The starting design is a nanobody set against a largely helical surface of dihydrofolate synthase/folylpolyglutamate synthase from Bacilli.

Target sequence: MDGAHNPHAIKALLATLQERFADYRKEILFTCIKTKALEDMLDLLGAMPDTELTLTHFDDSRATDENVLEEAAKSRNLSYQGWQDFLEQKLTDKKEEKQTVRIVTGSLYFLSQVRAYLMERKNENGYTKD

Starting nanobody: QVQLQESGGGLVQAGGSLRLSCVASGRTPSRRVDVWFRQAPGKERKFVAAIVTEMTAYAESVKGRFTISRDNAKNTVHLQMNSLKPEDTAVYYCHSFDTEERESYWGKGTQVTVSS

Here is the predicted structure of the unmutated complex.
């Protein structure tokens, strides 16, 4: 998903969450590339029921600056956390998943880094991964 | 404290149109998200449309048929519903989220019934 020049992705995510996961608690990890739409995207995501929004930063020259995302989280009383730490915490939680859906979103470049990280983690853990 | 009141619901034949209004009274926040939800009998409340300063969003089932708009001078949010279908039958709720105070306000709902 790309937040900067495809705001349609946030609109589609909202539709999916409300149509398919209305009964679920939603945990969203969000960052994006530089965009004028950041505040509107955060407002829309934050207004949805049963949703916890966590902001993060990723290493890419196109990424929204870390201080911008951190200040946006602070001003909205949202969590701000390193994305690798966030994923490790959630991957080690052994909760039943049918009441919670977890979404990583905001930029295709970010998702590419997350995917690569999860693939490498999977290789390191061999036969113990589910 | 913000109070929301919907109006404009009613009975309409399939293919028809209705325009819903949601009037806010009391102190209104300068920055907010206004959302329409709907709830059919026995079903979960579902998102219909949202508007924030520069962005609108729509559920896939209503794109091209419904339009959300806001008149800040009158503290009113509208939902123009065209090409109505029986599956649009529901109680429609307006919702306003104050992004500064992080507070939610809900209207009491207005019934929309679309006959075939």
């Amino acid at each position: 998903m790309d937040g900067a020049h495809n705001p349609h992705a946030i609109k589609a995510l909202l539709a999916t969450l409300q149509e398919r996961f209305a009964d679920y608690r939603k945990e969203i990890l969000f960052t994006c590339i530089k965009t004028k739409a950041l505040e509107d995207m955060l407002d829309l995501l934050g207004a949805m029921p049963d949703t916890e929004l966590t902001l993060t930063h990723f290493d890419d020259s196109r990424a929204t600056d870390e201080n911008v995302l951190e200040e946006a989280a602070k001003s909205r009383n949202l969590s701000y956390q390193g994305w690798q730490d966030f994923l490790e915490q959630k991957l080690t939680d052994k909760k039943e998943e049918k009441q919670t859906v977890r979404i990583v979103t905001g930029s295709l470049y970010f998702l590419s880094q997350v995917r690569a990280y999860l693939m490498e983690r999977k290789n390191e853990n061999g036969y113990t991964k589910d | 404290q913000v109070q929301l009141q919907e109006s404009g619901g009613g009975l309409v034949q399939a293919g028809g149109s209705l325009r819903l209004s949601c009037v806010a009274s009391g102190r209104t926040p300068s920055r907010r998200v206004d959302v329409w939800f709907r709830q059919a009998p026995g079903k979960e409340r579902k998102f219909v449309a949202a508007i924030v300063t520069e962005m609108t969003a729509y559920a896939e089932s209503v794109k091209g048929r419904f339009t959300i708009s806001r008149d800040n001078a009158k503290n009113t949010v509208h939902l123009q519903m065209n090409s109505l279908k029986p599956e649009d039958t529901a109680v429609y709720y307006c919702h306003s989220f104050d992004t500064e105070e992080r507070e939610s306000y809900w209207g009491k709902g207005t019934q929309v019934t679309v006959s075939s």

Numbering runs sequentially along each chain, not by an antibody scheme. Every structure and binding outcome here is computed, and none has been measured.

The nanobody's CDR1 and CDR2 meet the target helix carrying D40, D43, L44 and A47, and CDR2 also reaches P7 and K11 on another helix. CDR3 lies over the target's D43 and A47 and extends to R76. The nanobody's framework takes part too, with F37 and F47 against the target's P49, M48 and Q18.

## Mutant 1: R102E

R102E probably leaves the nanobody binding less tightly than the starting design. In CDR3, R102 hydrogen-bonds to the backbone of the target's R76. Glutamate cannot donate a hydrogen bond to a backbone carbonyl, which may be the trouble, though the mutant has no reliable pose to check.

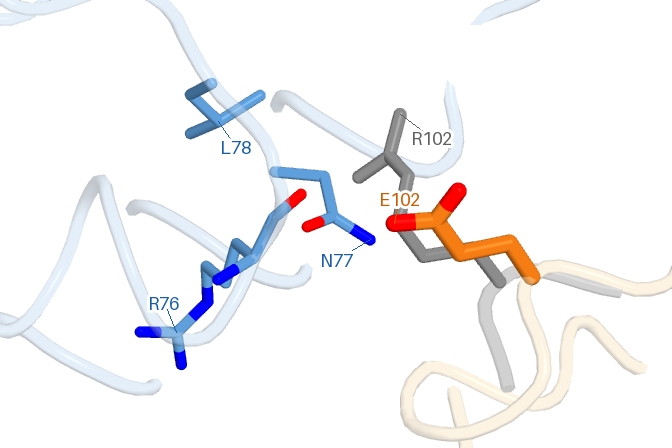
R102E near the target's R76, N77 and L78, with the old side chain gray, the new one orange and target residues blue. The close-ups each come from a single predicted structure, whose polar contacts are dashed; the discussion ignores those that don't recur across predictions.

## Mutant 2: R31P and F97I

With R31P and F97I, predicted binding deteriorates sharply. R31 in CDR1 forms salt bridges with the target's D40 and D43, and F97 in CDR3 rests on its A47. Proline removes the charge and constrains the loop, while isoleucine gives up the flat ring. No convincing pose emerges, and either change could be responsible.

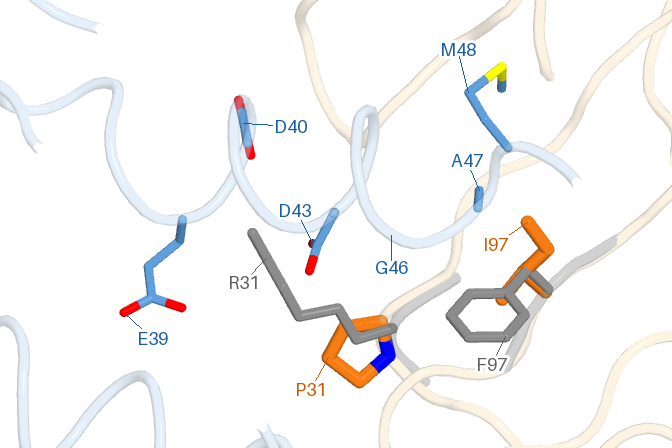
R31P and F97I laid onto the earlier pose, by the target's D40, D43 and A47.

## Mutant 3: Y58K

After Y58K, binding is expected to decrease. This CDR2 tyrosine only grazes the target's A15, and the lysine mutant has no dependable placement. So slight a contact does not explain the loss; the ring may help support the nanobody's own structure.

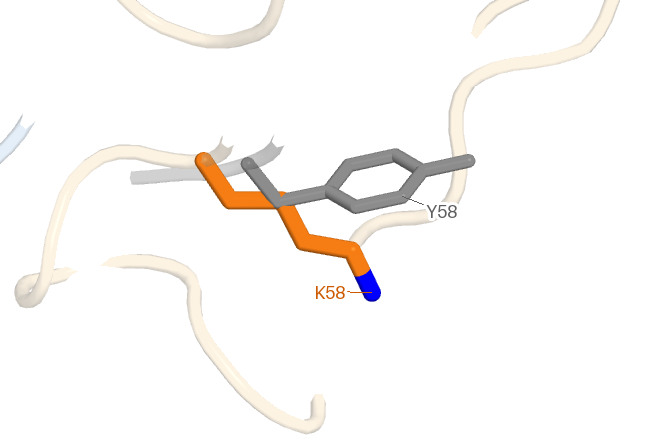
Y58K, with no target residue close enough to draw.

## Mutant 4: E100R

E100R probably makes binding much tighter, and it becomes the working design. In CDR3, E100 has no stable partner. R100 makes a backbone hydrogen bond with the target's N77, although it sits near the like-charged R76 and the nanobody's R102 loses its bond to that residue.

That exchange hardly accounts for so large a gain. One possibility is that replacing a negative charge with a positive one suits the nearby acidic stretch of the target, E39, D40 and D43.

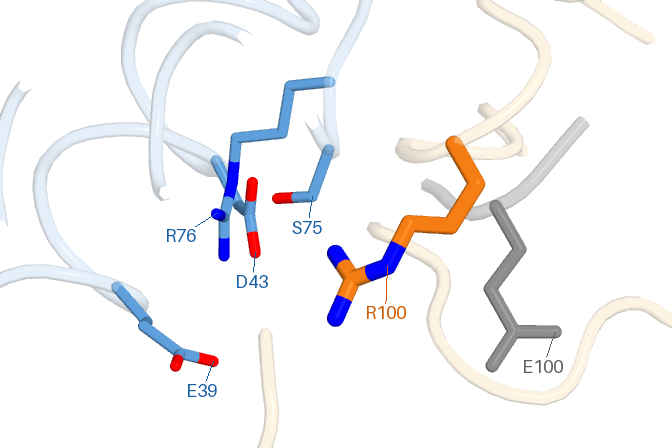
E100R with the target's E39, D43, S75 and R76.

## Mutant 5: R31K and R100K

With R31K and R100K, predicted binding falls below that of the working design. K31 keeps the salt bridges to the target's D40 and D43 but drops arginine's contacts with E39. K100 finds no lasting partner, and framework F47 leaves the target's M48. Both charges survive, so arginine's reach and broader hydrogen-bonding group seem to matter at one or both sites.

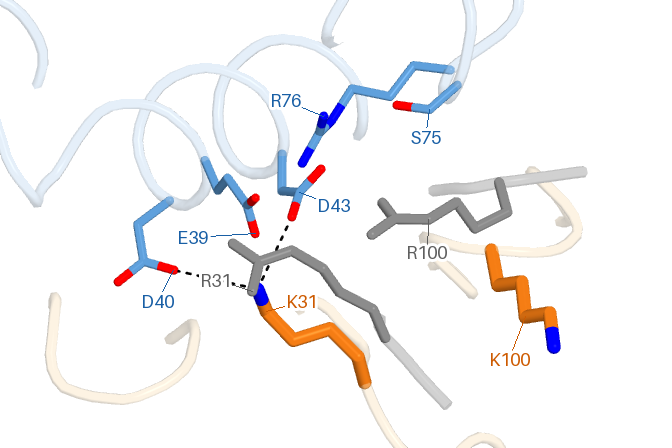
R31K and R100K with the target's E39, D40, D43, S75 and R76.

## Mutant 6: T56R

T56R is expected to reduce binding. In the working design this CDR2 threonine just brushes the target's K11. Arginine makes a backbone hydrogen bond there, and framework K46 gains one to the backbone of the target's E19. These additions do not explain a loss, though another positive charge near K11 may be unwelcome.

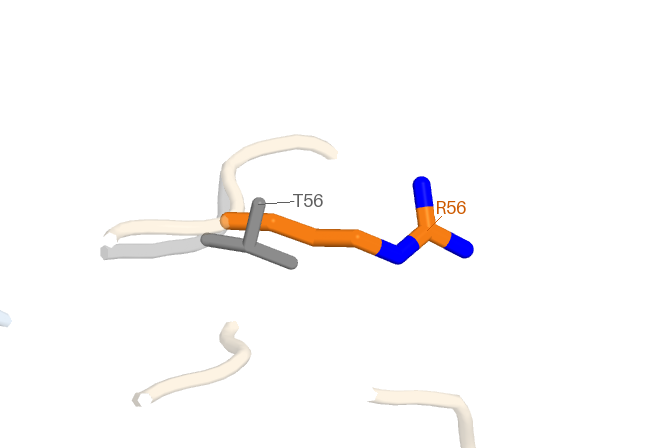
T56R, with no target residue within drawing range.

## Mutant 7: V52I and R100I

V52I with R100I probably weakens binding a great deal. In CDR2, V52 lies against the target's D40, and isoleucine extends that contact to D43. I100 loses the backbone bond to the target's N77. Losing R100 is a plausible cause, but extra hydrocarbon against the aspartates could also cost something.

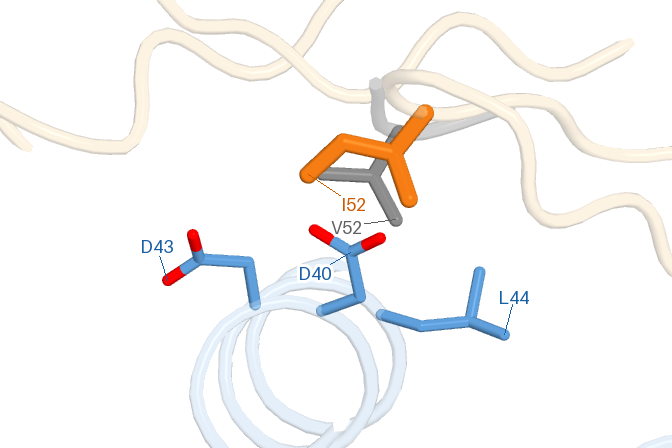
V52I against the target's D40, D43 and L44.

## Mutant 8: V33Y and A50L

With V33Y and A50L, modelled binding drops steeply. V33 in CDR1 fits against the target's D43, L44 and A47, while A50 in CDR2 lightly touches L44 and M48. Both replacements add bulk facing the same helix, and the complex no longer settles into a clear pose. Crowding at either site would fit.

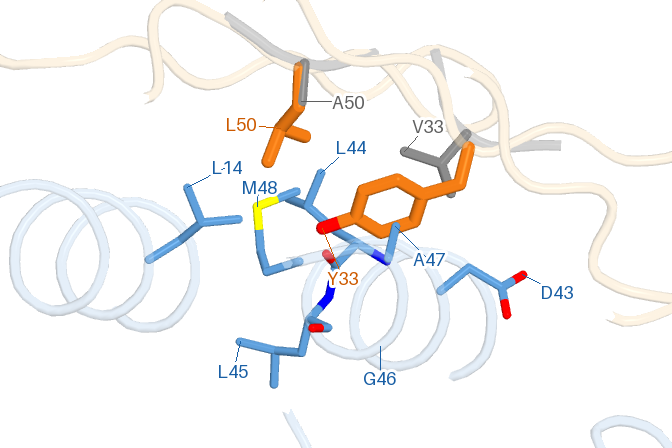
V33Y and A50L laid onto the earlier pose, by the target's D43, L44, A47 and M48.

## Mutant 9: A59Y

A59Y is expected to decrease binding greatly. This CDR2 alanine skims the target's E19, and with tyrosine there is no trustworthy pose. A light contact need not mean spare room: the ring may simply be too large beside this helix.

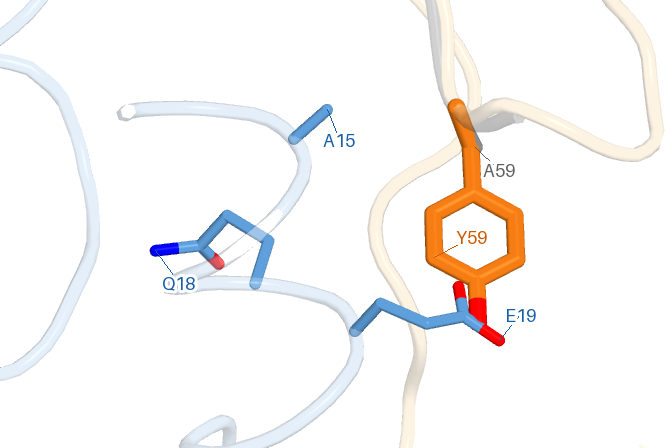
A59Y laid onto the earlier pose, near the target's A15, Q18 and E19.

## Mutant 10: S104H

S104H probably tightens binding, and it joins E100R in the working design. The CDR3 serine makes no consistent contact, whereas histidine just reaches the target's A47. The nanobody's R100 also no longer sits close to the target's R76. Both effects are modest, but a little added contact and less repulsion could explain the gain.

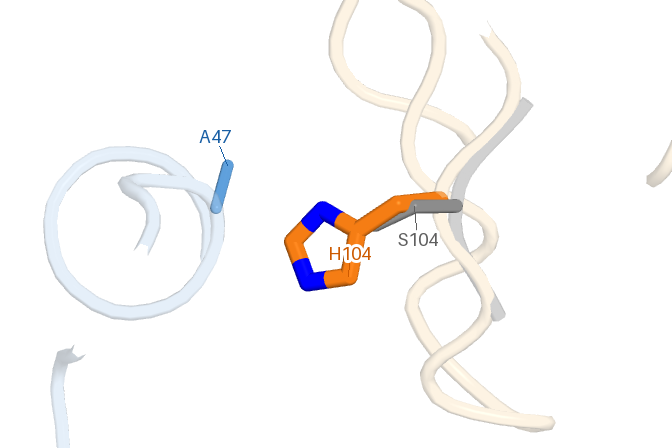
S104H beside the target's A47.

## Mutant 11: Y58T and F97P

With Y58T and F97P, predicted binding deteriorates badly. T58 grazes the target's A15 just as tyrosine does, but P97 covers only A47 where phenylalanine also covers G46. The nanobody's R31 loses its bonds to E39 and D43 and its V35 leaves M48, although R100 now leans on R76. This suggests a shift across the interface that cannot be assigned to either change alone.

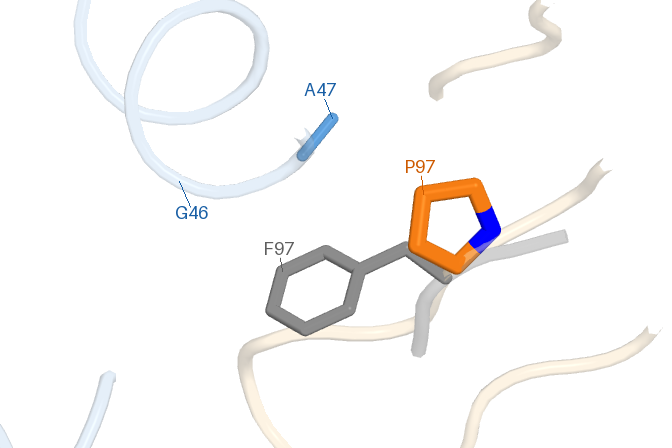
F97P over the target's G46 and A47.

## Mutant 12: V35F and H104F

After V35F and H104F, binding is expected to fall a long way. V35 in CDR1 contacts the target's M48, and H104 sits at the edge of its A47. With both phenylalanines the pose is uncertain. A ring at 35 may overfill the space by M48, but losing histidine's polarity could matter too.

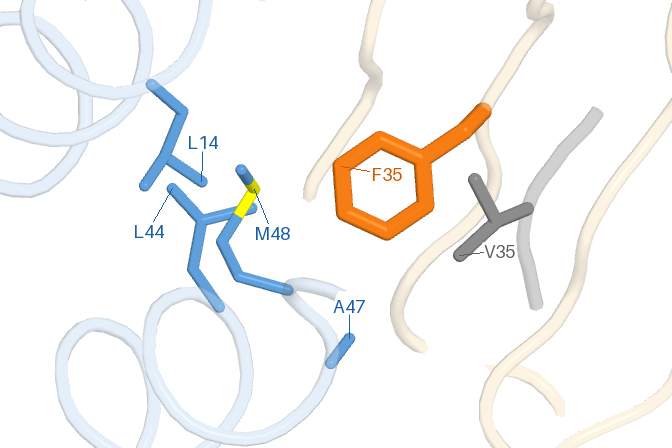
V35F facing the target's L14, L44, A47 and M48.

## Mutant 13: V33F

V33F probably leaves binding far weaker. Valine sits against the target's D43 and A47, and the phenylalanine mutant has no well-defined pose. Here the change stands alone, and it agrees with the earlier mutant containing V33Y: there appears to be too little room for an aromatic ring against this helix.

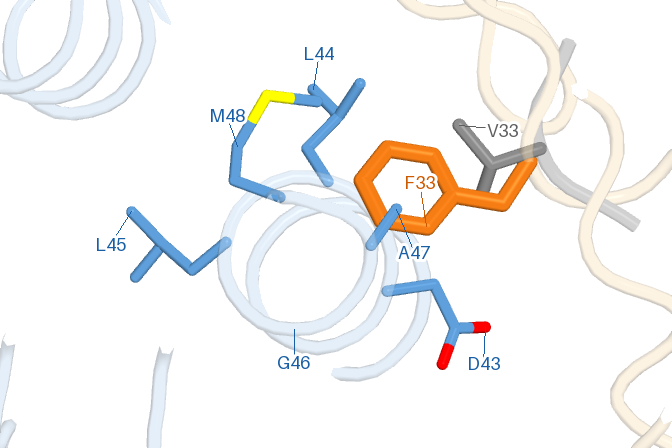
V33F laid onto the earlier pose, by the target's D43, L44 and A47.

## Mutant 14: V52K

With V52K, predicted binding deteriorates greatly. Valine contacts the target's D40 and L44; lysine leaves L44 and forms salt bridges with D40 and D43. Meanwhile the nanobody's R31 loses both of those bridges and its bond to the E39 backbone, although H104 settles onto A47. The lysine seems to compete for charges that already have a partner, while giving up a hydrophobic contact.

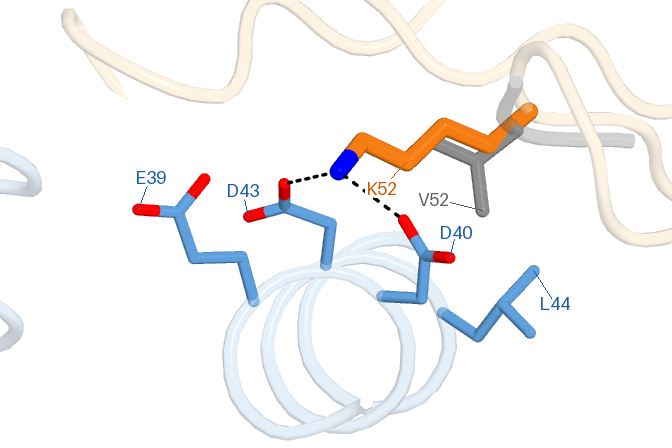
V52K among the target's E39, D40, D43 and L44.

## Mutant 15: R31A and R100Q

R31A with R100Q is expected to decrease binding. Alanine gives up all of R31's contacts with the target's E39, D40 and D43, and glutamine loses R100's contact with S75. The nanobody's R102 also leaves N77, while H104 gains on A47. Removing positive charge near an acidic patch is a likely cost, though each arginine's share is unknown.

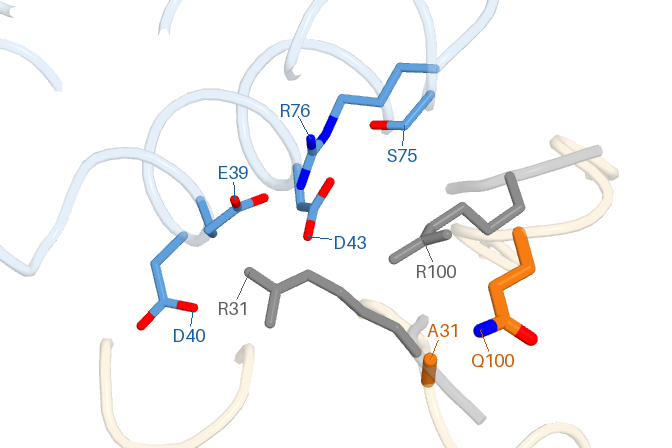
R31A and R100Q with the target's E39, D40, D43, S75 and R76.

## Mutant 16: M55R

M55R probably loosens binding a great deal. This CDR2 methionine spans two target helices, touching P7, K11, D40 and L44. Arginine gains A37 and a salt bridge with D40 but abandons the other three. Among other shifts, the nanobody's T56 and R31 lose hydrogen bonds to K11 and E39. A salt bridge appears to be a poor substitute for nonpolar packing between the helices.

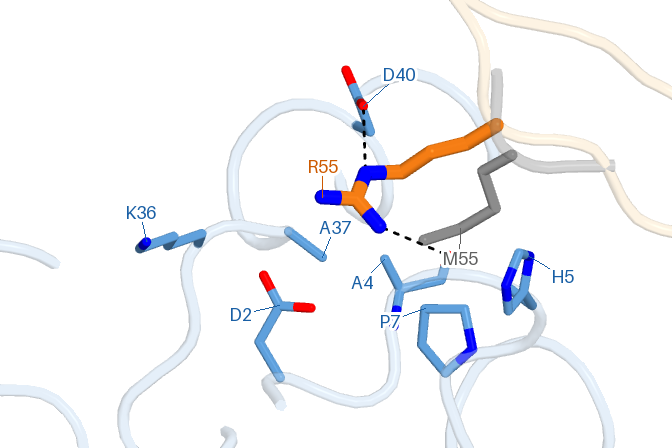
M55R near the target's P7, A37 and D40.

## Mutant 17: V35G and T53N

With V35G and T53N, predicted binding improves, and both changes enter the working design. Glycine gives up valine's contact with the target's M48, while N53 in CDR2 keeps threonine's hydrogen bond to D40.

The gains lie elsewhere: the nanobody's A57 reaches the target's L14, and R102 bonds to the backbones of G46 and R76. Less bulk at 35 may let the surfaces seat better, but the asparagine could equally be responsible.

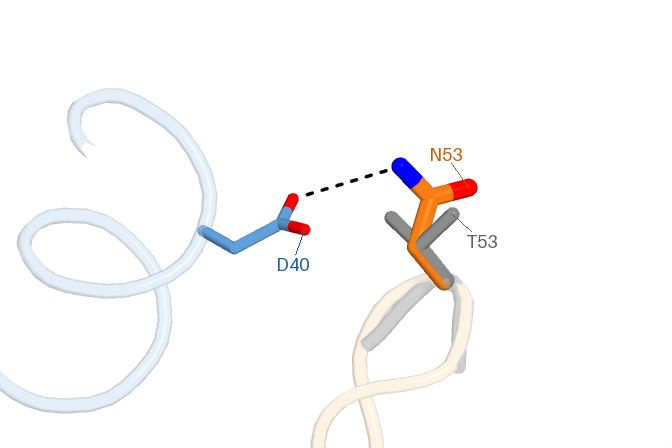
T53N beside the target's D40.

## Mutant 18: T99V

After T99V, binding is expected to stay about level, and the working design keeps its threonine. Both similarly shaped CDR3 side chains rest on the target's D43, and valine also touches R76. The hydroxyl seems to contribute little.

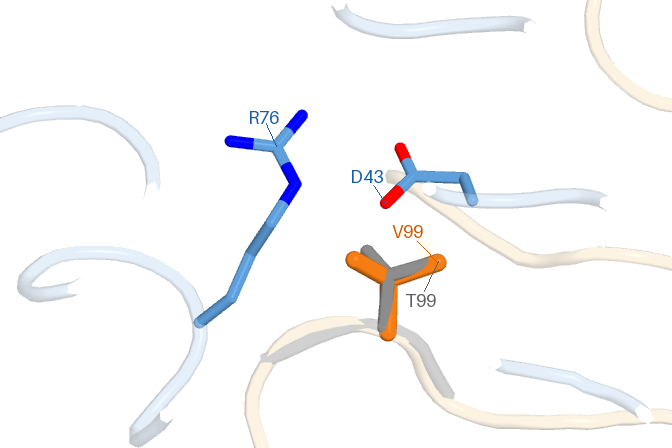
T99V with the target's D43 and R76.

## What the target wants

The best design carries V35G, T53N, E100R and S104H. It has a confidently modelled interface and is predicted to bind far better than the start.

Final nanobody: QVQLQESGGGLVQAGGSLRLSCVASGRTPSRRVDGWFRQAPGKERKFVAAIVNEMTAYAESVKGRFTISRDNAKNTVHLQMNSLKPEDTAVYYCHSFDTREREHYWGKGTQVTVSS

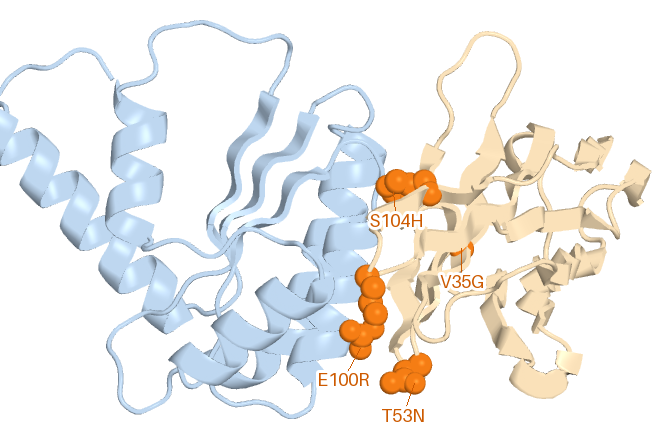
The whole final complex, with the target pale blue, the nanobody pale orange and side chains that differ from the start as orange spheres.

The predictions favor a nanobody that meets the target's D40 and D43 with arginine at 31, and D40 with a neutral hydrogen-bond donor at 53. Around the target's L44 and A47 they favor compact valines at 33 and 52, with methionine at 55 bridging to P7 and K11. F97 covers the target's G46 and A47, and framework F37, F47 and W106 cover L14, M48 and P49, though none of these rings was varied alone.

In CDR3, the predictions favor arginines at 100 and 102, bonding around the target's R76 and N77, and histidine over serine at 104. Position 99 accepts threonine or valine. Glycine at 35 is favored alongside N53, the only setting in which it was tried.

The changes to avoid are aromatic bulk at 33 and 59, and possibly 35; acidic residues at 100 and 102; lysine at 52 or 58; and arginine at 55 or 56. Even on this acidic surface, a new salt bridge is predicted to weaken binding where it displaces existing bonds or hydrophobic packing.